Substitution series in a nanobody against restriction endonuclease subunit S

The target was restriction endonuclease subunit S from Alphaproteobacteria, possibly a single domain of it.

Target sequence: METKYNIGDIFLRGFAYPTEWEVINIKLINDIVHYELKDVRSPKSVVLSEWALIKDDSWKFHKSGNSVNQQED

Starting nanobody (VHH), numbered sequentially along the chain: EVQLVESGGGLVQPGRSLTLSCAASGSYDSDDVDGWYRQAPGKQRELVAAILEDRTAYADSVKGRFTISRDNAKNSIYLQMNSLRPEDTALYYCAREVFGRQVKVYWGQGTQVTVSS

Co-folded model of the target and the binder:
Amino acid sequence: METKYNIGDIFLRGFAYPTEWEVINIKLINDIVHYELKDVRSPKSVVLSEWALIKDDSWKFHKSGNSVNQQED
Amino acid sequence: EVQLVESGGGLVQPGRSLTLSCAASGSYDSDDVDGWYRQAPGKQRELVAAILEDRTAYADSVKGRFTISRDNAKNSIYLQMNSLRPEDTALYYCAREVFGRQVKVYWGQGTQVTVSS
Repeated sequence: METKYNIGDIFLRGFAYPTEWEVINIKLINDIVHYELKDVRSPKSVVLSEWALIKDDSWKFHKSGNSVNQQED
Repeated sequence: EVQLVESGGGLVQPGRSLTLSCAASGSYDSDDVDGWYRQAPGKQRELVAAILEDRTAYADSVKGRFTISRDNAKNSIYLQMNSLRPEDTALYYCAREVFGRQVKVYWGQGTQVTVSS
């Protein structure tokens, strides 16, 4: 399935003190793309629909986990 | 469902100190981010200081003069303001960013700080 974001992508959550959250899973719930994001500094995670993640001002894309060094020899 | 009440504002002379307090009611989570903001007349509201657990951040204009702290047992947030200057004159608000799927921000009504000779 085509998705806007990928596993490994990092988002910032919050305003006054943004924290880093990593996409660790992508799943379909009722045919809608959802992302599981894990706080990089704690065991906490949340699941957001793709639309919620795009439209929610409290979440901002920070950097891609998809680097050019994807296991080349 | 979070209510925040600021206190401790007032009129003070330059160079003096004030401590602002923010009493919170409702739930508290260690992942919540608490902060102090200020708004001077005709200006946009600006972040002054923020605290997440034991981590703090400050606006450049207040570094070294202001200190944010939190007392989890009293569900209270403090701003120690030292070496006050006329440009610190503003309405000061505390805010709580509640952790969740969406970050929900709760605001107090503000306490006025006026620094004037």

Nothing was measured at the bench; all structures and effects on binding were model predictions.

1. The first variant carried L52W in the binder's CDR2. The starting design, which served as the reference, could not be placed reliably on the target, so the partners of L52 were unknown. Predicted affinity was lower with tryptophan, and leucine was kept. The variant had no dependable pose either, leaving no contacts to explain the cost of the larger side chain.

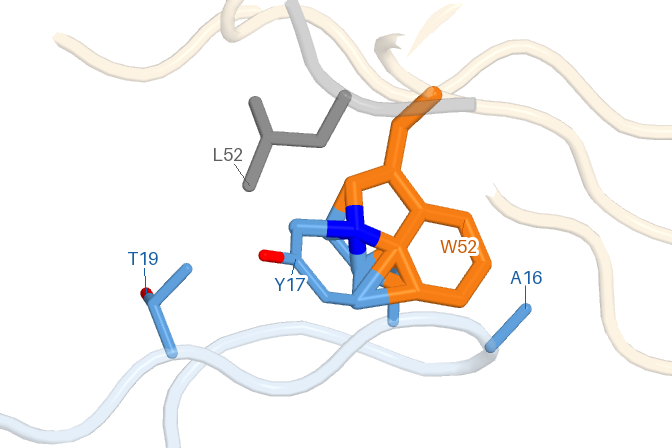
Close-up of L52W, with the old side chain in gray, the new one in orange and target residues A16, Y17 and T19 in blue. These views use one predicted model apiece and draw its polar contacts as dashes; the discussion ignores those that don't recur across predictions.

2. R101Y exchanged a positively charged CDR3 side chain, whose contacts were likewise undefined, for a neutral aromatic one. The variant performed about the same as the reference in silico and was not carried forward. Its placement remained uncertain, so the result suggested only that arginine and tyrosine served about equally in this background.

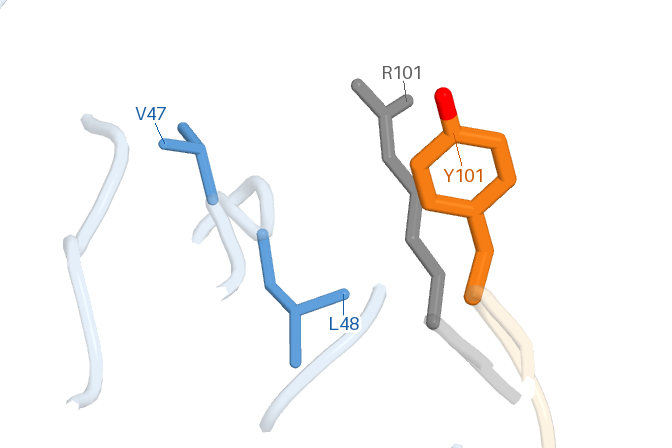
R101Y shown with target residues V47 and L48.

3. L52F+E97D put an aromatic ring in CDR2 and shortened an acidic side chain in CDR3. Neither original residue had assignable contacts. The pair underperformed the reference in silico and was dropped. No reliable binding mode emerged, and the loss could not be divided between the substitutions, although both variants with an aromatic residue at binder position 52 had now fallen behind.

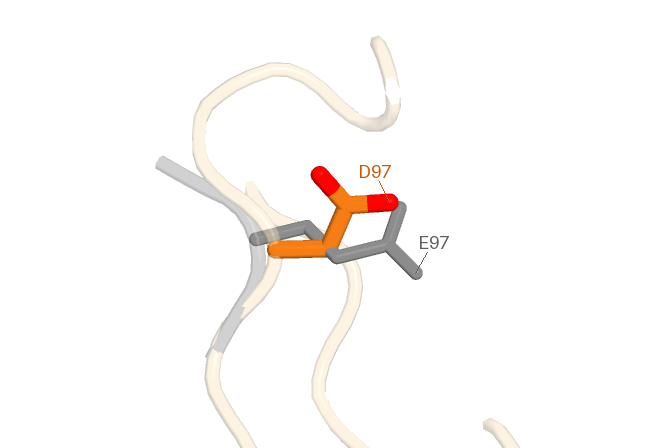
E97D, with the old binder laid onto the new pose and no target residue near enough to draw.

4. F99Y added a hydroxyl to a CDR3 phenylalanine that had no established partners. Predicted affinity was higher, and this variant became the reference. The complex could now be modelled with confidence, with binder Y99 resting against target R13 and G14, where a strand gives way to a loop. Tyrosine keeps the flat ring but has a polar tip, which may have suited the surroundings of an arginine and a glycine backbone. No hydrogen bond was assigned to the hydroxyl, however, so its role remained unclear.

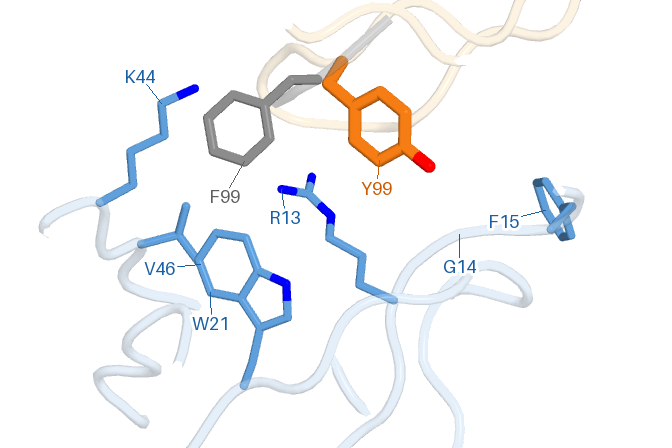
F99Y among target residues R13, G14, F15, W21, K44 and V46.

5. V105I enlarged by one carbon a CDR3 valine that lay against target F15. In silico, the variant underperformed, and V105 stayed. Isoleucine touched the same phenylalanine and gained no other partner. The contacts did not account for the difference, though valine may already have filled the space beside the ring.

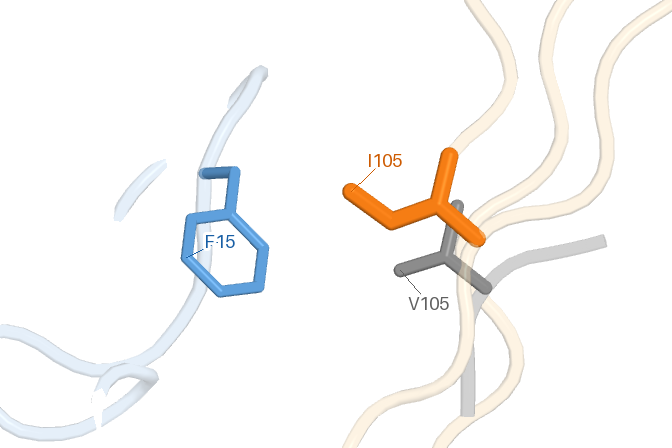
V105I beside target F15.

6. R55Q replaced a CDR2 arginine that contacted target Y17 and R41, with its positive charge close to that of R41. The variant outperformed the reference in silico and took its place, now carrying F99Y+R55Q. Binder Q55 still leaned on target Y17 and also formed a hydrogen bond to it, while the contact with R41 disappeared. The gain probably reflected relief of charge repulsion, the new hydrogen bond, or both.

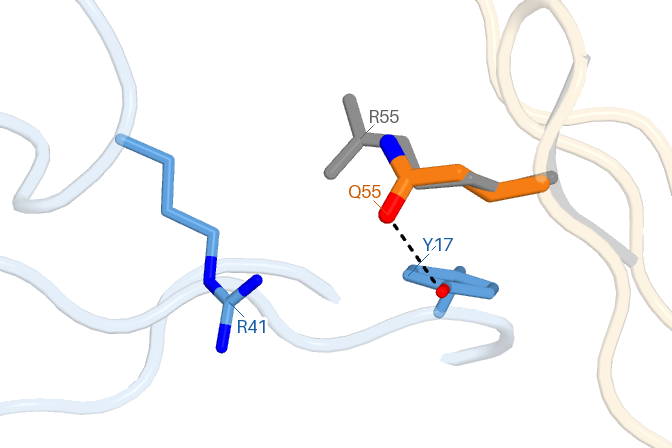
R55Q with target residues Y17 and R41.

7. Q55Y placed an aromatic side chain at the same CDR2 position, where glutamine both touched and hydrogen-bonded to target Y17. Predicted affinity was far lower, and Q55 was retained. The binder no longer settled into a credible pose. Tyrosine can form hydrogen bonds, but its rigid ring holds the polar group farther out, so it may have been unable to reproduce the geometry of the amide.

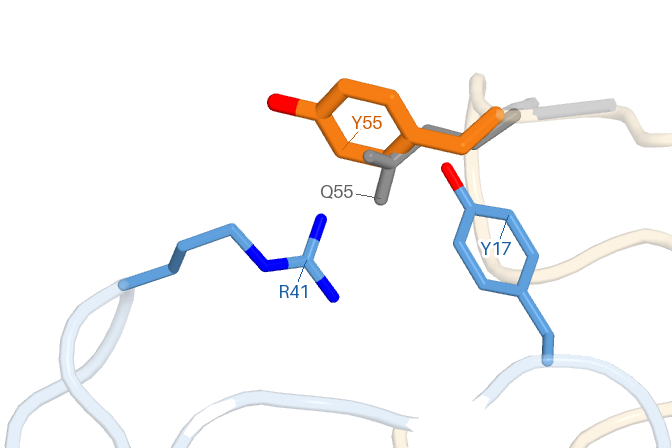
Q55Y with target residues Y17 and R41.

8. Q55I swapped that glutamine, the partner of target Y17, for a branched hydrocarbon. This variant underperformed by a wide margin in silico and was set aside. Its contacts could not be determined, but an isoleucine side chain cannot form a hydrogen bond. Taken together, the residues tried at binder position 55 suggested a preference for a neutral, flexible, polar side chain.

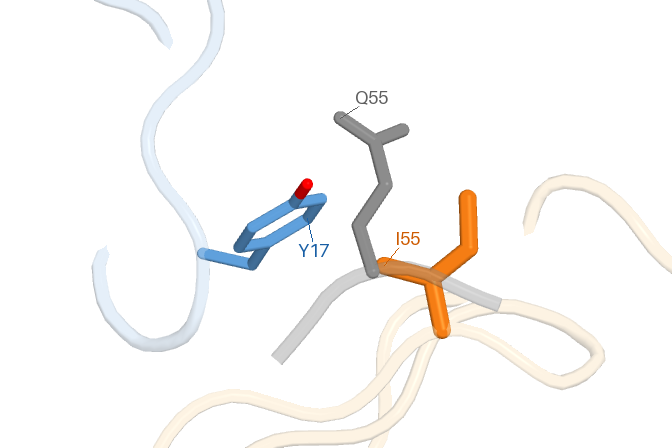
Q55I next to target Y17.

9. E97Y altered the CDR3 glutamate that sat against target F15 and A16 and hydrogen-bonded to their backbone. The result was a much lower predicted affinity, and the reference stood. No trustworthy complex was obtained. A carboxylate is well suited to accepting hydrogen bonds from neighboring backbone NH groups in a loop, and tyrosine probably lost that arrangement while adding bulk.

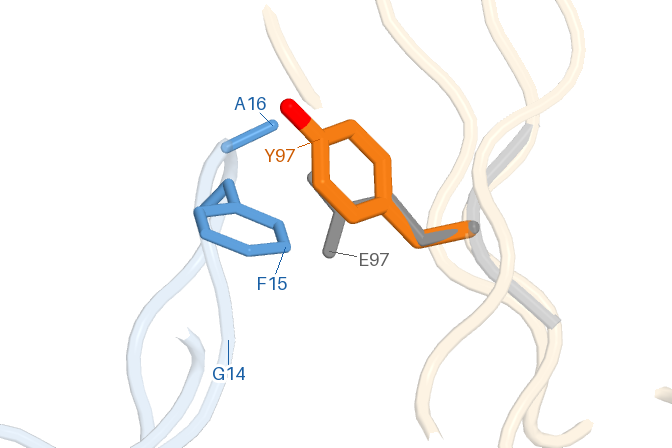
E97Y, with the variant laid onto the earlier design's pose near target G14, F15 and A16.

10. A50L+V103Y enlarged two binder residues: A50 in CDR2, which touched target A16 and Y17, and V103 in CDR3, which touched target F15 and S58. The combination underperformed heavily in silico, and neither substitution was kept. The model could not position it with any certainty. Crowding against the target loop was a plausible cause, but either substitution, or both, could have been responsible.

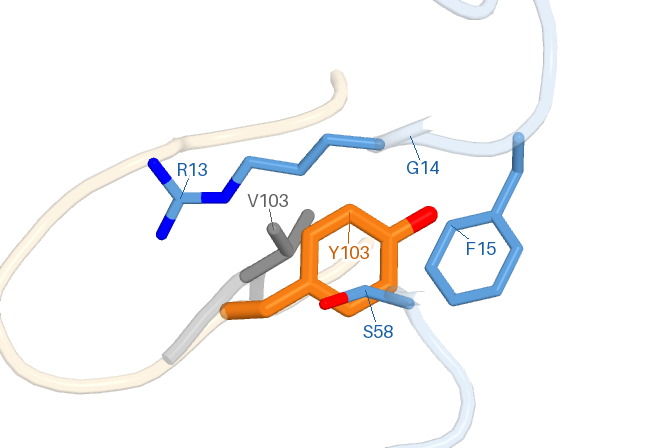
V103Y, with the variant laid onto the earlier design's pose near target R13, G14, F15 and S58.

11. R101E reversed the charge of a CDR3 arginine that only grazed target R13 and D56. Predicted affinity fell far below that of the reference, which was retained. The variant lacked a well-defined pose, and the faint original contacts did not explain so large an effect. Since neutral tyrosine had been tolerated in the starting background, the added negative charge, perhaps repelled by target D56, seemed a likelier cause than the loss of arginine.

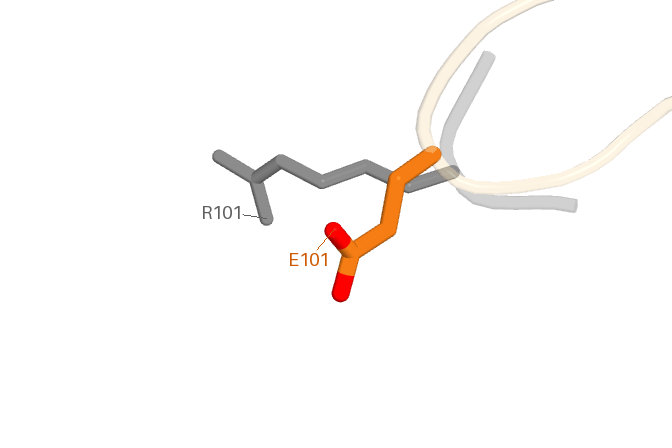
R101E, with the variant laid onto the earlier design's pose and no target residue within drawing distance.

12. E97T put a short, neutral, polar residue in place of the glutamate that bonded to the backbone of target F15 and A16. The variant strongly underperformed in silico, so E97 remained. Its orientation on the target was unresolved. Threonine probably lacked the reach and charge to hold the loop backbone. A need for glutamate's particular length and carboxylate also fitted E97Y and the earlier E97D, although the latter was never tested alone.

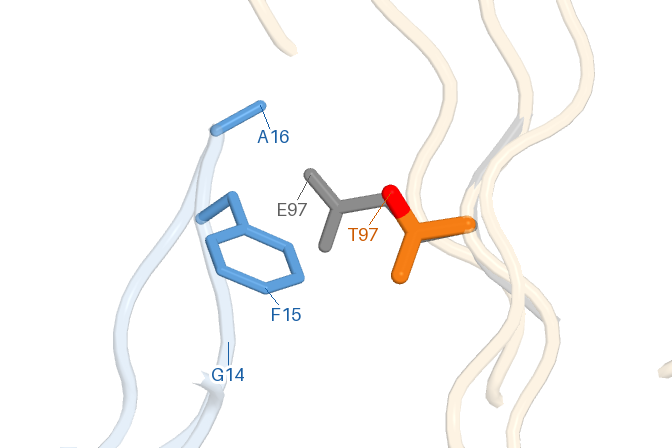
E97T, with the variant laid onto the earlier design's pose beside target G14, F15 and A16.

13. A57I introduced a larger, β-branched side chain at a CDR2 alanine in contact with target Y17. Predicted affinity was much lower, and the substitution was rejected. Binder I57 still touched Y17, but binder A50 lost its own contact with that ring. Branching close to the backbone may have shifted the fit around the tyrosine, so that added bulk at one position cost packing at another.

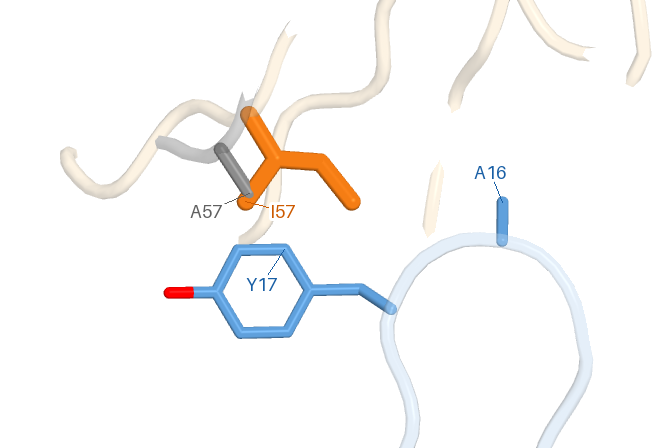
A57I with target residues A16 and Y17.

14. A57W+V105L changed the same alanine beside target Y17, along with the CDR3 valine that met target F15. In silico this pair greatly underperformed the reference, and it was discarded. There was no reliable structure from which to read new contacts. A rigid indole might have crowded Y17, and leucine might have fitted F15 poorly. Both readings agreed with the isoleucine variants at these positions, but the two effects were not separated.

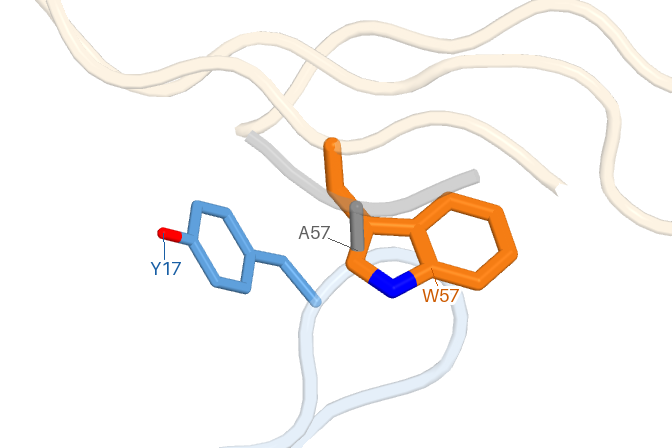
A57W beside target Y17.

15. Y99F removed the hydroxyl from the CDR3 tyrosine lying against target R13 and G14, restoring the starting residue with Q55 now present. Predicted affinity was far lower, and Y99 was kept. The binding mode became uncertain again. This mirrored variant 4 and indicated that the hydroxyl mattered with either arginine or glutamine at binder position 55, although the modelled contacts did not reveal why.

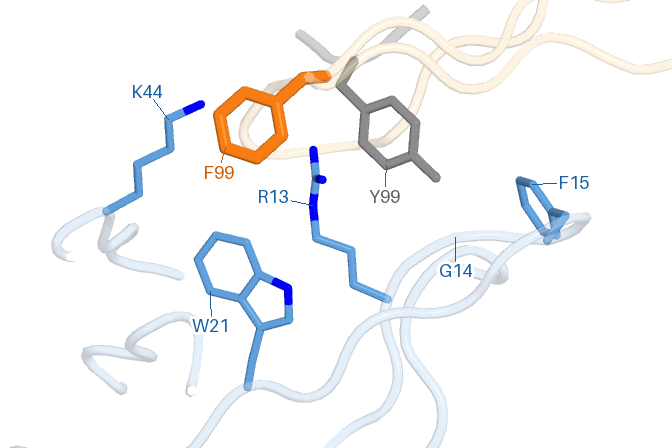
Y99F among target residues R13, G14, F15, W21 and K44.

16. A50W+G100D replaced the CDR2 alanine nestled against target A16 and Y17 and the CDR3 glycine whose backbone hydrogen-bonded to target R13. The variant underperformed severely in silico, leaving the reference unchanged. It could not be placed convincingly. Tryptophan may have been too large for binder position 50, as suspected for leucine, while aspartate may have restricted a backbone shape that glycine allowed. Neither substitution was examined alone.

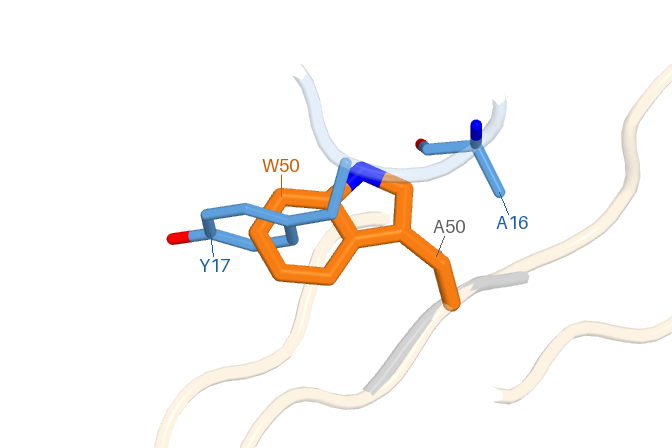
A50W, with the variant laid onto the earlier design's pose near target A16 and Y17.

17. A57R+R101Q changed the CDR2 alanine touching target Y17 and the CDR3 arginine in marginal contact with target R13 and D56. Predicted affinity was higher, and the variant became the reference. Binder R57 kept the contact with Y17 and added a hydrogen bond to the backbone of target A16. Binder Q101 hydrogen-bonded through its own backbone to target R13 and also bonded to the backbone of target V47, while binder V103 gained contact with R13. Arginine is flexible and unbranched near the main chain, which may have let it fit where isoleucine and tryptophan seemed not to. Glutamine offered hydrogen bonding without the negative charge of glutamate. Both were plausible contributors, and neither could be credited separately.

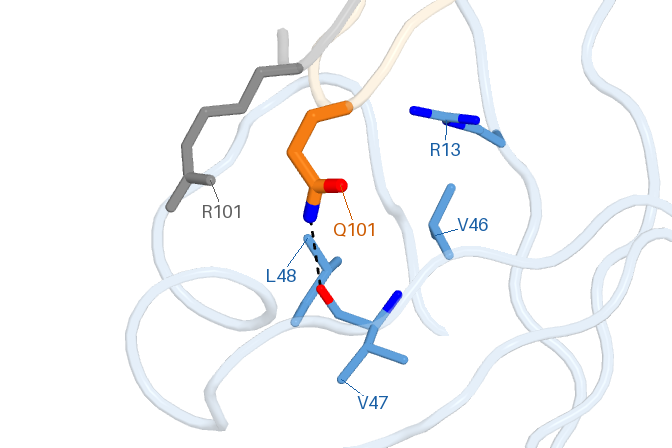
R101Q with target residues R13, V46, V47 and L48.

The best design overall was variant 17, which differed from the start by R55Q+A57R+F99Y+R101Q. Its predicted affinity was far higher than that of the starting nanobody, and its interface was modelled with moderate confidence.

Final sequence: EVQLVESGGGLVQPGRSLTLSCAASGSYDSDDVDGWYRQAPGKQRELVAAILEDQTRYADSVKGRFTISRDNAKNSIYLQMNSLRPEDTALYYCAREVYGQQVKVYWGQGTQVTVSS

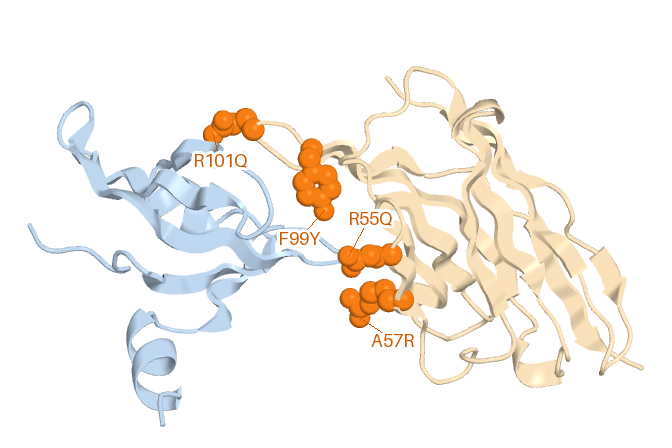
The whole final complex, with the target in pale blue, the binder in pale orange and the side chains that differ from the start as orange spheres.

The predictions favored a binder that gripped the target segment from R13 to Y17 with close packing and backbone hydrogen bonds. In CDR3, the best-supported choices were glutamate at 97, reaching the backbone of target F15 and A16, and tyrosine at 99, lying against target R13 and G14. Binder G100 and Q101 held R13 through their main chain, with Q101 also reaching target V47, and the compact binder valines at 103 and 105 covered target F15.

Around target A16 and Y17, the favored binder had a small residue at 50, leucine at 52, a neutral amide at 55 and a long, flexible hydrogen-bond donor at 57. Support for binder A50, R57, G100, Q101 and V103 came from modelled contacts and paired substitutions, so those preferences were less certain. Binder V33 in CDR1 and L47 in the framework added packing on the same loop, and binder D31 formed a salt bridge with target K44, but none of these was varied.

The predictions argued against a positive charge at binder position 55, near target R41, and against tyrosine or isoleucine there. They also disfavored a negative charge at binder position 101, replacement of E97, loss of the Y99 hydroxyl, tryptophan at 52 and isoleucine at 57 or 105. Extra hydrophobic bulk never raised predicted affinity in this series; the model preferred compact nonpolar side chains against the target's aromatic rings, with polar groups placed to bond to Y17 and the loop backbone.